The site on the Mth938-like domain-containing protein posed a problem of polar chemistry. It was a largely helical surface rich in glutamate and aspartate, relieved by little besides a proline and a tyrosine as nonpolar footholds. Charged groups are well solvated, so an antibody Fv covering them had to compensate for the water it displaced. Every structure and outcome described here was computed, and none was measured in a laboratory.

Target sequence: MIDSYTFGRIVIDGETYTNDVIIFPNRVKDNWWRKEGHILNPEDLKEVSEESPEVLIVGKGANGRLTVPPETRDYIESQGVDLIVEKSDKATETYNEIKDKKKVVAAFHLTC

Starting Fv: VH: QVQLQESGPGLVKPSETLSLTCTVSGFPVKYYYNHWVRQAPGKGLEWLGVIKPFGRTDYNTPFTSRLTISVDTSKNQFSLKLSSVTAADTAVYYCARAYTNALDHWGQGTLVTVSS VL: EIVLTQSPDFQSVTPKEKVTITCRASQSVRNRLHWYQQKPDQSPKLLIKHASTSASGIPSRFSGSGSGTDFTLTINSLEAEDAATYYCQQDGNDIWTFGQGTKLEIK

Folding the sequences together gives this model.
Amino acid sequence: MIDSYTFGRIVIDGETYTNDVIIFPNRVKDNWWRKEGHILNPEDLKEVSEESPEVLIVGKGANGRLTVPPETRDYIESQGVDLIVEKSDKATETYNEIKDKKKVVAAFHLTC
Amino acid sequence: QVQLQESGPGLVKPSETLSLTCTVSGFPVKYYYNHWVRQAPGKGLEWLGVIKPFGRTDYNTPFTSRLTISVDTSKNQFSLKLSSVTAADTAVYYCARAYTNALDHWGQGTLVTVSS
Amino acid sequence: EIVLTQSPDFQSVTPKEKVTITCRASQSVRNRLHWYQQKPDQSPKLLIKHASTSASGIPSRFSGSGSGTDFTLTINSLEAEDAATYYCQQDGNDIWTFGQGTKLEIK
């Protein structure tokens, strides 16, 4: 359950995170680092692929600055994963709506 | 255009290693599940194994001790090595790509005969 | 190992007829069942994925149904070019398997 999101801050099950995160069904990966800060590459999603979710939600940041290139979209979708890409405030709403209906992983860029 | 093409020797001696390469175009080999399947003459299809992104593999149970699947990302290729071959390993060998867990593109196939 | 058993092994059929091929799994594979067509001296071609979804470019006369352990491939109005061997394949676990094949001939 994401309790709140604002620029640079997300609260998940009562815990506050101030770096980018990946939310897995049973844990949160804090300090999610990407090879290219505003470009999502398949290498940044290795643990996501290992989880084998039904849905991957990508929060692009408050201003949508995180880019998901066609190659990365195809990498995820070729594994049978539904990819949802939204600004991080909308992505929070989508996560809370579907997390109990499907196996979801959500990757959040918290700032720009 | 997605394409796969098998290459390698068509004749291998018993007890030696069968080695094949699949050259791939139209997609980056490193980001897809890439499979080997074989078909003995007059027989059905037999799944051999898969190489997944970041080098992980699964092999069909009878082959776990003899089979190696590897990838060469710089050449956009993946390869099969099957050690200690016998006449039972004579087959047409196919490489194939999975998309959403179905084998949507296949190579032409290459016959490998194991004979003295 | 999940064993897939197809029925029949062989069938001689008349053009325009409806043809049904079955595939039974030894344990549930949910919808993780795919169908392939292989014409003589050719590579297999994907027809149906996930039990019932047609692959790109496949004629509408081909359809798939079923879930769990029992699956069916249907050809609603057989054409002469459909003479081939048909295989089911499962990916319900990490070890994939194919059915033994069903050969169709046209009378």

HC and LC denote the binder's heavy and light chains, each numbered sequentially rather than by an antibody scheme.

The starting design, which served as the first template, made its contacts through the heavy chain. In CDR-H1, HC Lys30 formed a salt bridge with target Glu43, while HC Tyr31 hydrogen-bonded to that glutamate and lay against target Pro42, Glu43, Glu71 and Tyr75. HC Tyr32 and, from CDR-H3, HC Tyr99 both hydrogen-bonded to target Asp74 and rested on target Ser78. HC Tyr33 met target Gln79, and HC Thr100 touched target Gly80 and made a backbone-to-backbone hydrogen bond with Ser78. In CDR-H2, HC Pro53 sat on target Tyr75, and HC Phe54 on target Glu43 and Lys46.

Round 1 introduced HC Y32T and F54G, which were predicted to leave the binder holding the target far less tightly. The variant could not be placed reliably, so any explanation rested on the old contacts. Threonine was probably too short to reach target Asp74 as the tyrosine had, and glycine left nothing to cover target Glu43 and Lys46.

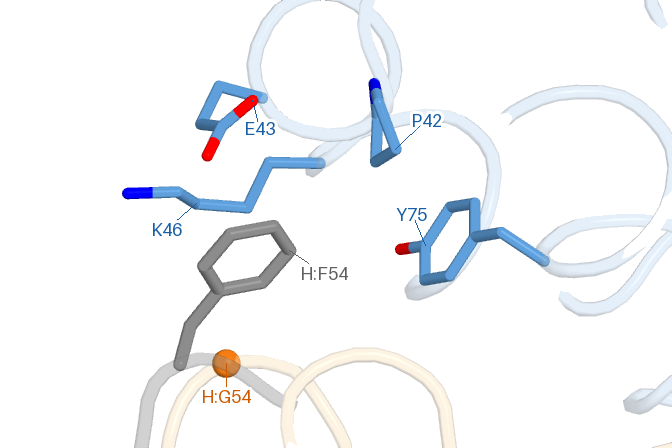
HC F54G overlaid on the template's pose near target Pro42, Glu43, Lys46 and Tyr75, with old side chains in gray, new ones in orange and target residues in blue. These views use one predicted model apiece and draw its polar contacts as dashes; the description keeps to bonds found in a majority of the models.

Applied in round 2, HC Y32T and Y99Q were predicted to be highly detrimental to binding. No dependable complex emerged. Both tyrosines that had engaged target Asp74 and Ser78 were gone, and the polar replacements apparently could not imitate a hydroxyl held out on a broad, rigid ring.

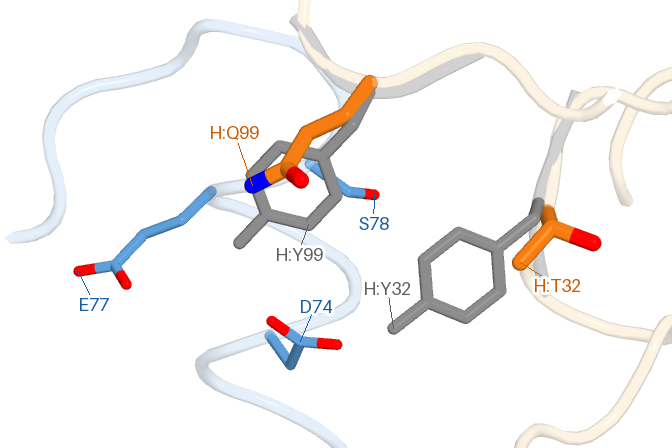
HC Y99Q and Y32T overlaid on the template's pose, with target Asp74, Glu77 and Ser78.

In round 3, the HC Y32P and Y33W mutations severely compromised predicted affinity, and the binding geometry became uncertain. Proline could not donate the hydrogen bond to target Asp74 and may have bent the loop, while tryptophan may have crowded target Gln79.

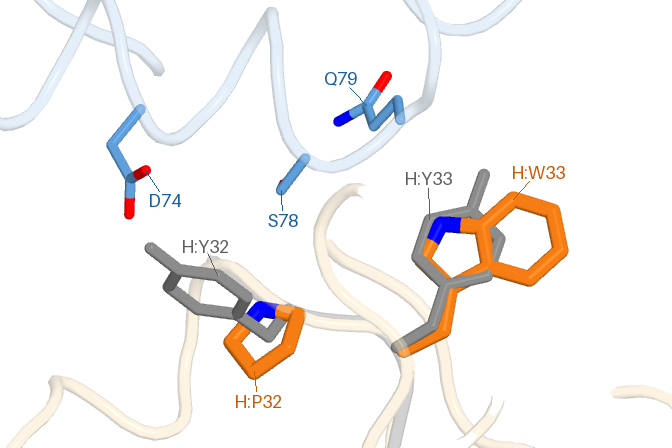
HC Y33W and Y32P overlaid on the template's pose, with target Asp74, Ser78 and Gln79.

Within the binder, the round 4 changes HC Y32K and T100H greatly decreased computed affinity. Lysine might seem a natural partner for target Asp74, yet no credible pose was found. Charge alone may have been a poor substitute for a ring resting on target Ser78, although histidine near target Gly80 could have shared the blame.

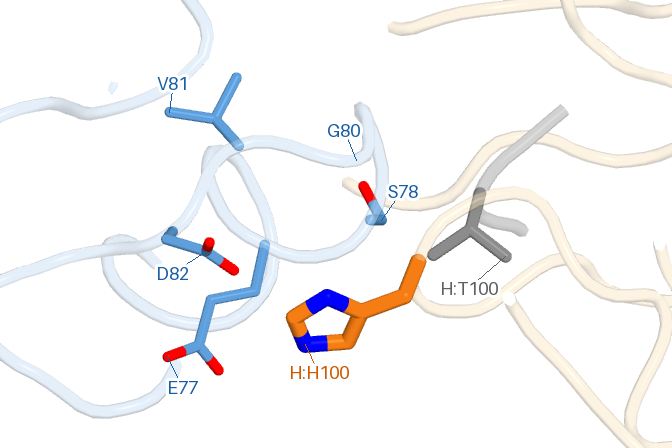
HC T100H with target Glu77, Ser78, Gly80, Val81 and Asp82.

HC Y31G, Y33F and T100F, combined in round 5, were expected to lower affinity sharply. The variant had no well-defined placement. Removing HC Tyr31, which had spanned both helical stretches of the site and bonded to target Glu43, seemed the likeliest cause, but the phenylalanines were not tested separately.

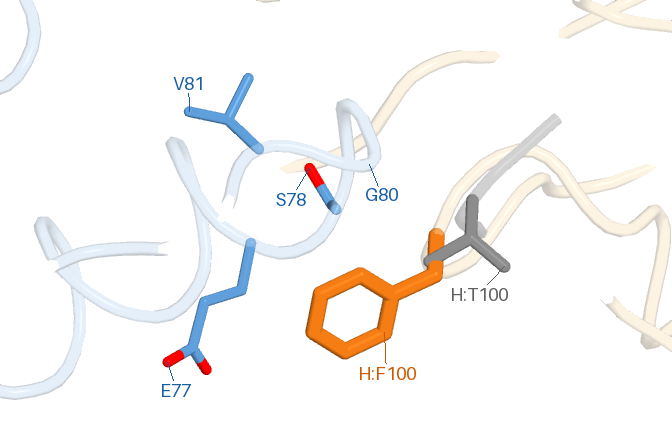
HC T100F with target Glu77, Ser78, Gly80 and Val81.

Round 6 paired HC K30Y with LC G92A, and the prediction was tighter binding. The salt bridge to target Glu43 disappeared, and neither new residue made a lasting contact with the target. Elsewhere, HC Phe54 gained packing against target Pro42 and Tyr75, while HC Tyr31 lost its contact with target Glu71. The salt bridge thus appeared dispensable, and the benefit may have come indirectly, from better seating of the phenyl ring on the site's less polar patch. Both changes entered the template.

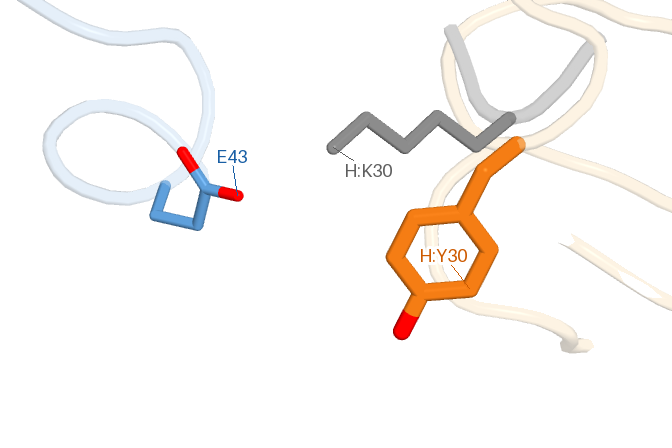
HC K30Y with target Glu43.

Applied to that template in round 7, HC Y33I and T100N were predicted to benefit binding. Isoleucine still met target Gln79. Asparagine kept the contact with target Gly80 and the hydrogen bond to target Ser78, which used only backbone atoms. HC Arg56 newly leaned on target Glu50, and HC Phe54 lost contact with target Tyr75. These shifts did not clearly explain the gain. Both changes were carried forward.

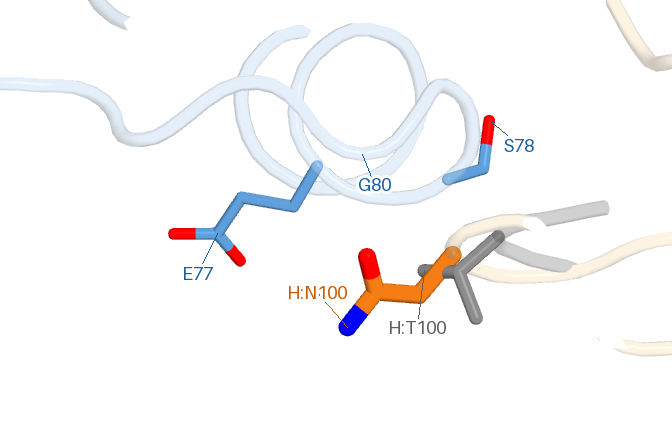
HC T100N with target Glu77, Ser78 and Gly80.

In round 8, the mutations HC P28K, HC Y30L and LC W96L boosted modelled affinity. Where proline had made no stable contact, HC Lys28 lay against target Glu71 and formed a salt bridge with it. HC Tyr31 regained target Glu71 and HC Phe54 regained target Tyr75, although HC Tyr32 lost a contact with Tyr75. HC position 30 and LC position 96 had no persistent target contact before or after. The new charge pair was the most direct explanation, though it was never isolated. All three changes joined the template.

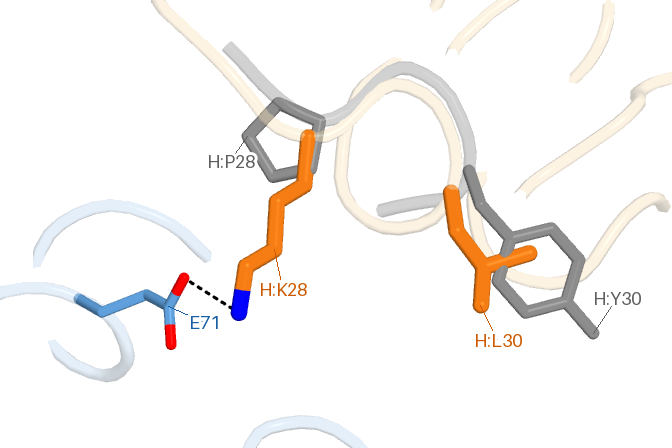
HC P28K and Y30L with target Glu71.

Round 9 brought HC P53V, Y99N and N100T, which left the binder, by prediction, holding the target much more weakly. No trustworthy pose remained. Threonine had been accommodated at HC position 100 earlier, so suspicion fell on the other changes. Asparagine lacked the tyrosine's reach toward target Asp74, and valine may have loosened the loop where proline had met target Tyr75.

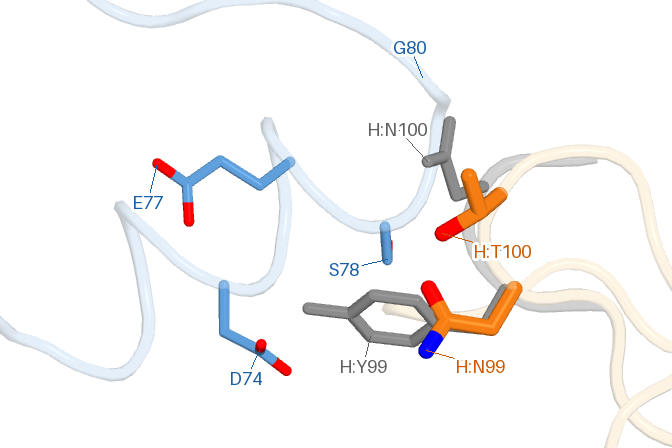
HC N100T and Y99N overlaid on the template's pose, with target Asp74, Glu77, Ser78 and Gly80.

Applied in round 10, LC R32K and S54L were predicted to be roughly neutral for binding. Neither position engaged the target consistently with either side chain, which probably explained the tolerance. HC Tyr99 picked up a contact with target Glu77, and HC Asn100 one with target Gly80, without evident benefit. The template stayed as it was.

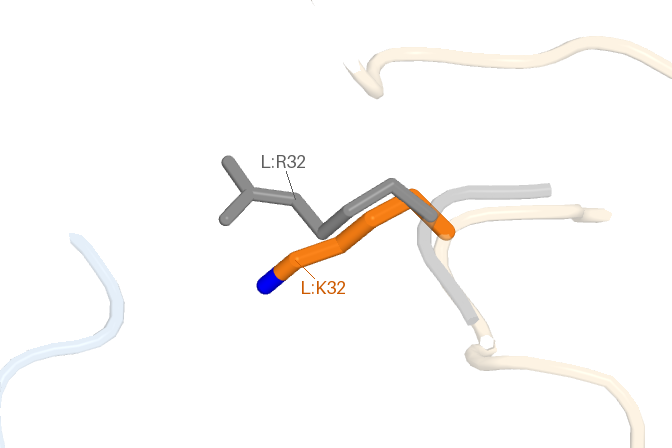
LC R32K, with no target residue near enough to be drawn.

In round 11, the HC Y31F and F54I mutations badly compromised computed affinity. Although both looked conservative, the complex could no longer be modelled with confidence. Phenylalanine lacked the hydroxyl for bonding to target Glu43, and branched isoleucine probably fitted less well than a flat ring across target Pro42, Glu43, Lys46 and Tyr75. Either loss could have dominated.

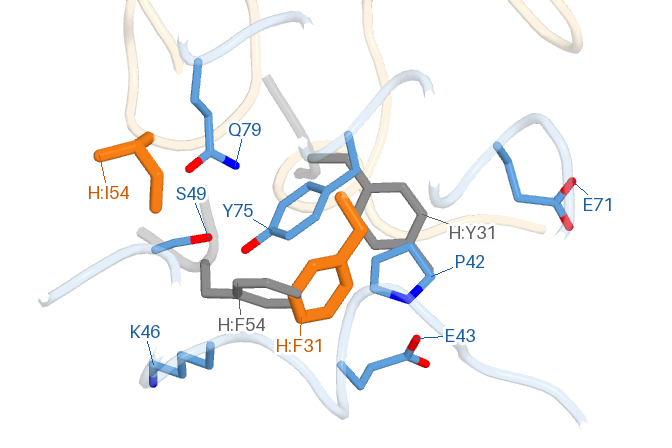
HC Y31F and F54I with target Pro42, Glu43, Lys46, Ser49, Glu71, Tyr75 and Gln79.

Within the template, the round 12 changes HC K28S and Y99I steeply decreased predicted affinity and left the pose unresolved. Serine could not form the salt bridge to target Glu71, and isoleucine offered no hydroxyl to target Asp74. Earlier templates had docked without the lysine, which suggested that the tyrosine was the greater loss.

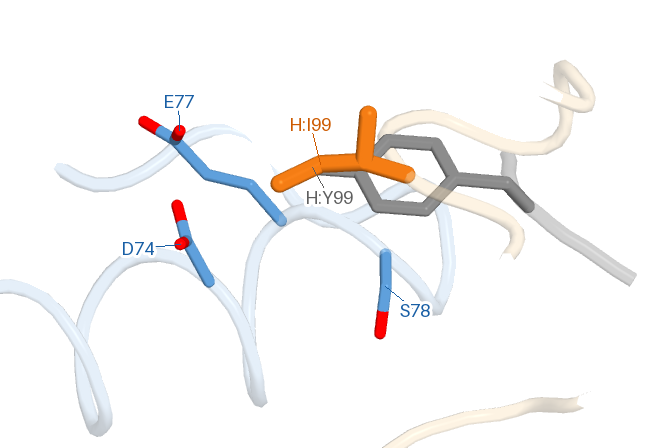
HC Y99I with target Asp74, Glu77 and Ser78.

HC I33L and F54Y, in round 13, were expected to lower affinity by a wide margin. Leucine only grazed target Gln79, as isoleucine had in the template. HC Tyr54 hydrogen-bonded to the backbone of target Pro42 and stayed against Lys46 and Tyr75, but gave up the packing on Pro42 and Glu43. HC Tyr31 also lost packing on target Glu43, and HC Tyr32 lost both its bond to and its packing on target Asp74, while HC Tyr99 gained target Glu77. Accommodating the added hydroxyl may have displaced the neighboring rings, though an indirect effect of leucine could not be excluded.

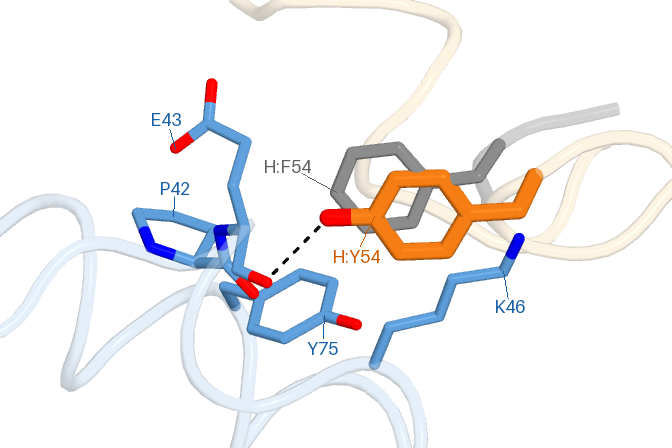
HC F54Y with target Pro42, Glu43, Lys46 and Tyr75.

Round 14 combined HC K28S with Y99Q, and the prediction was far looser binding, with no reliable pose. Unlike isoleucine, glutamine could in principle donate a hydrogen bond to target Asp74, yet it did not rescue the design lacking HC Lys28. That suggested that the tyrosine's shape and reach mattered along with its polarity.

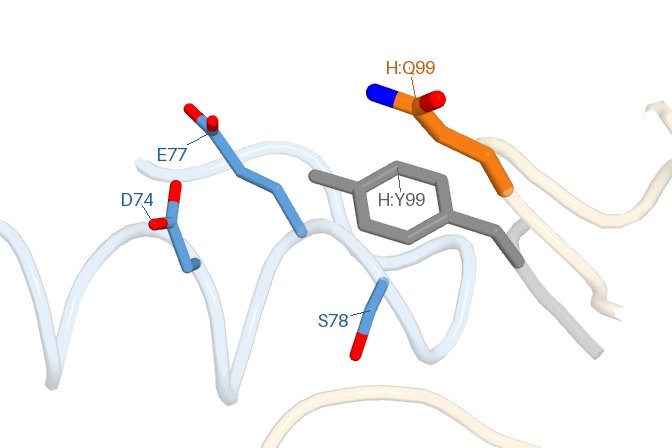
HC Y99Q with target Asp74, Glu77 and Ser78.

Applied in round 15, HC Y31R, F54L and Y99R were predicted to be strongly detrimental to binding. The arginines matched the charge of target Glu43, Glu71 and Asp74 on paper, but no convincing complex formed. Flexible cations and a smaller leucine presumably could not replace the packing of the aromatic rings.

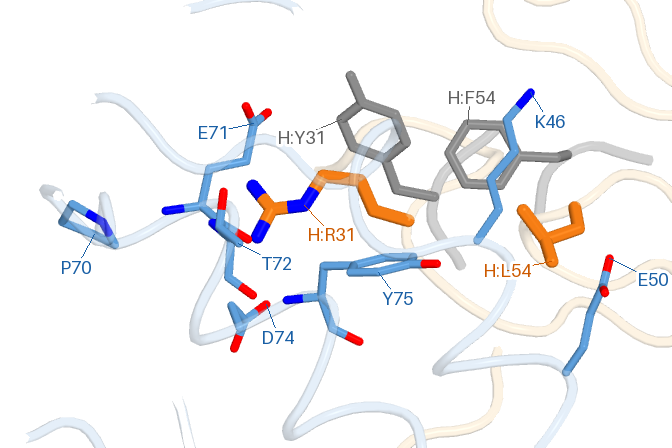
HC Y31R and F54L overlaid on the template's pose, with target Lys46, Glu50, Pro70, Glu71, Thr72, Asp74 and Tyr75.

The best design overall was the template from round 8, which differed from the start by HC P28K, K30L, Y33I and T100N and by LC G92A and W96L. It was predicted to bind far better than the starting Fv, through a confidently modelled interface.

Final Fv: VH: QVQLQESGPGLVKPSETLSLTCTVSGFKVLYYINHWVRQAPGKGLEWLGVIKPFGRTDYNTPFTSRLTISVDTSKNQFSLKLSSVTAADTAVYYCARAYNNALDHWGQGTLVTVSS VL: EIVLTQSPDFQSVTPKEKVTITCRASQSVRNRLHWYQQKPDQSPKLLIKHASTSASGIPSRFSGSGSGTDFTLTINSLEAEDAATYYCQQDANDILTFGQGTKLEIK

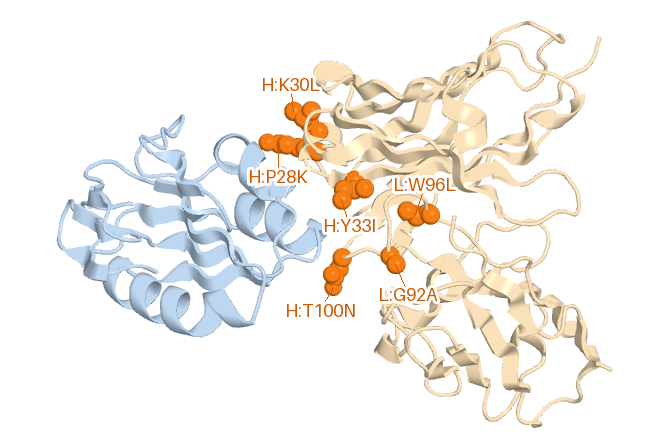
The whole final complex, with the target in pale blue, the binder in pale orange and the side chains that differ from the start as orange spheres.

For this target, the predictions favored an aromatic heavy-chain core with positive charge at its edges. The core used tyrosine at HC 31, bonding to target Glu43 and covering Pro42, Glu71 and Tyr75, and tyrosines at HC 32 and 99, sharing target Asp74 and Ser78. HC Pro53 met target Tyr75, and HC Phe54 laid a plain phenyl ring over target Pro42, Glu43, Lys46 and Tyr75. Around them, HC Lys28 paired with target Glu71, HC Arg56 rested on target Glu50, and HC 100 bonded through its backbone to target Ser78 as either asparagine or threonine. HC 30 and the tested LC positions left the most room for variation.

The predictions disfavored designs that traded core rings for small, aliphatic or flexible polar residues, even ones of complementary charge. A hydroxyl at HC 54 and a ring at HC 100 also appeared only in much poorer designs. Because every round combined changes, these preferences remained inferences, but each predicted gain left HC Tyr31, Tyr32, Pro53, Phe54 and Tyr99 intact and came from changes outside that core.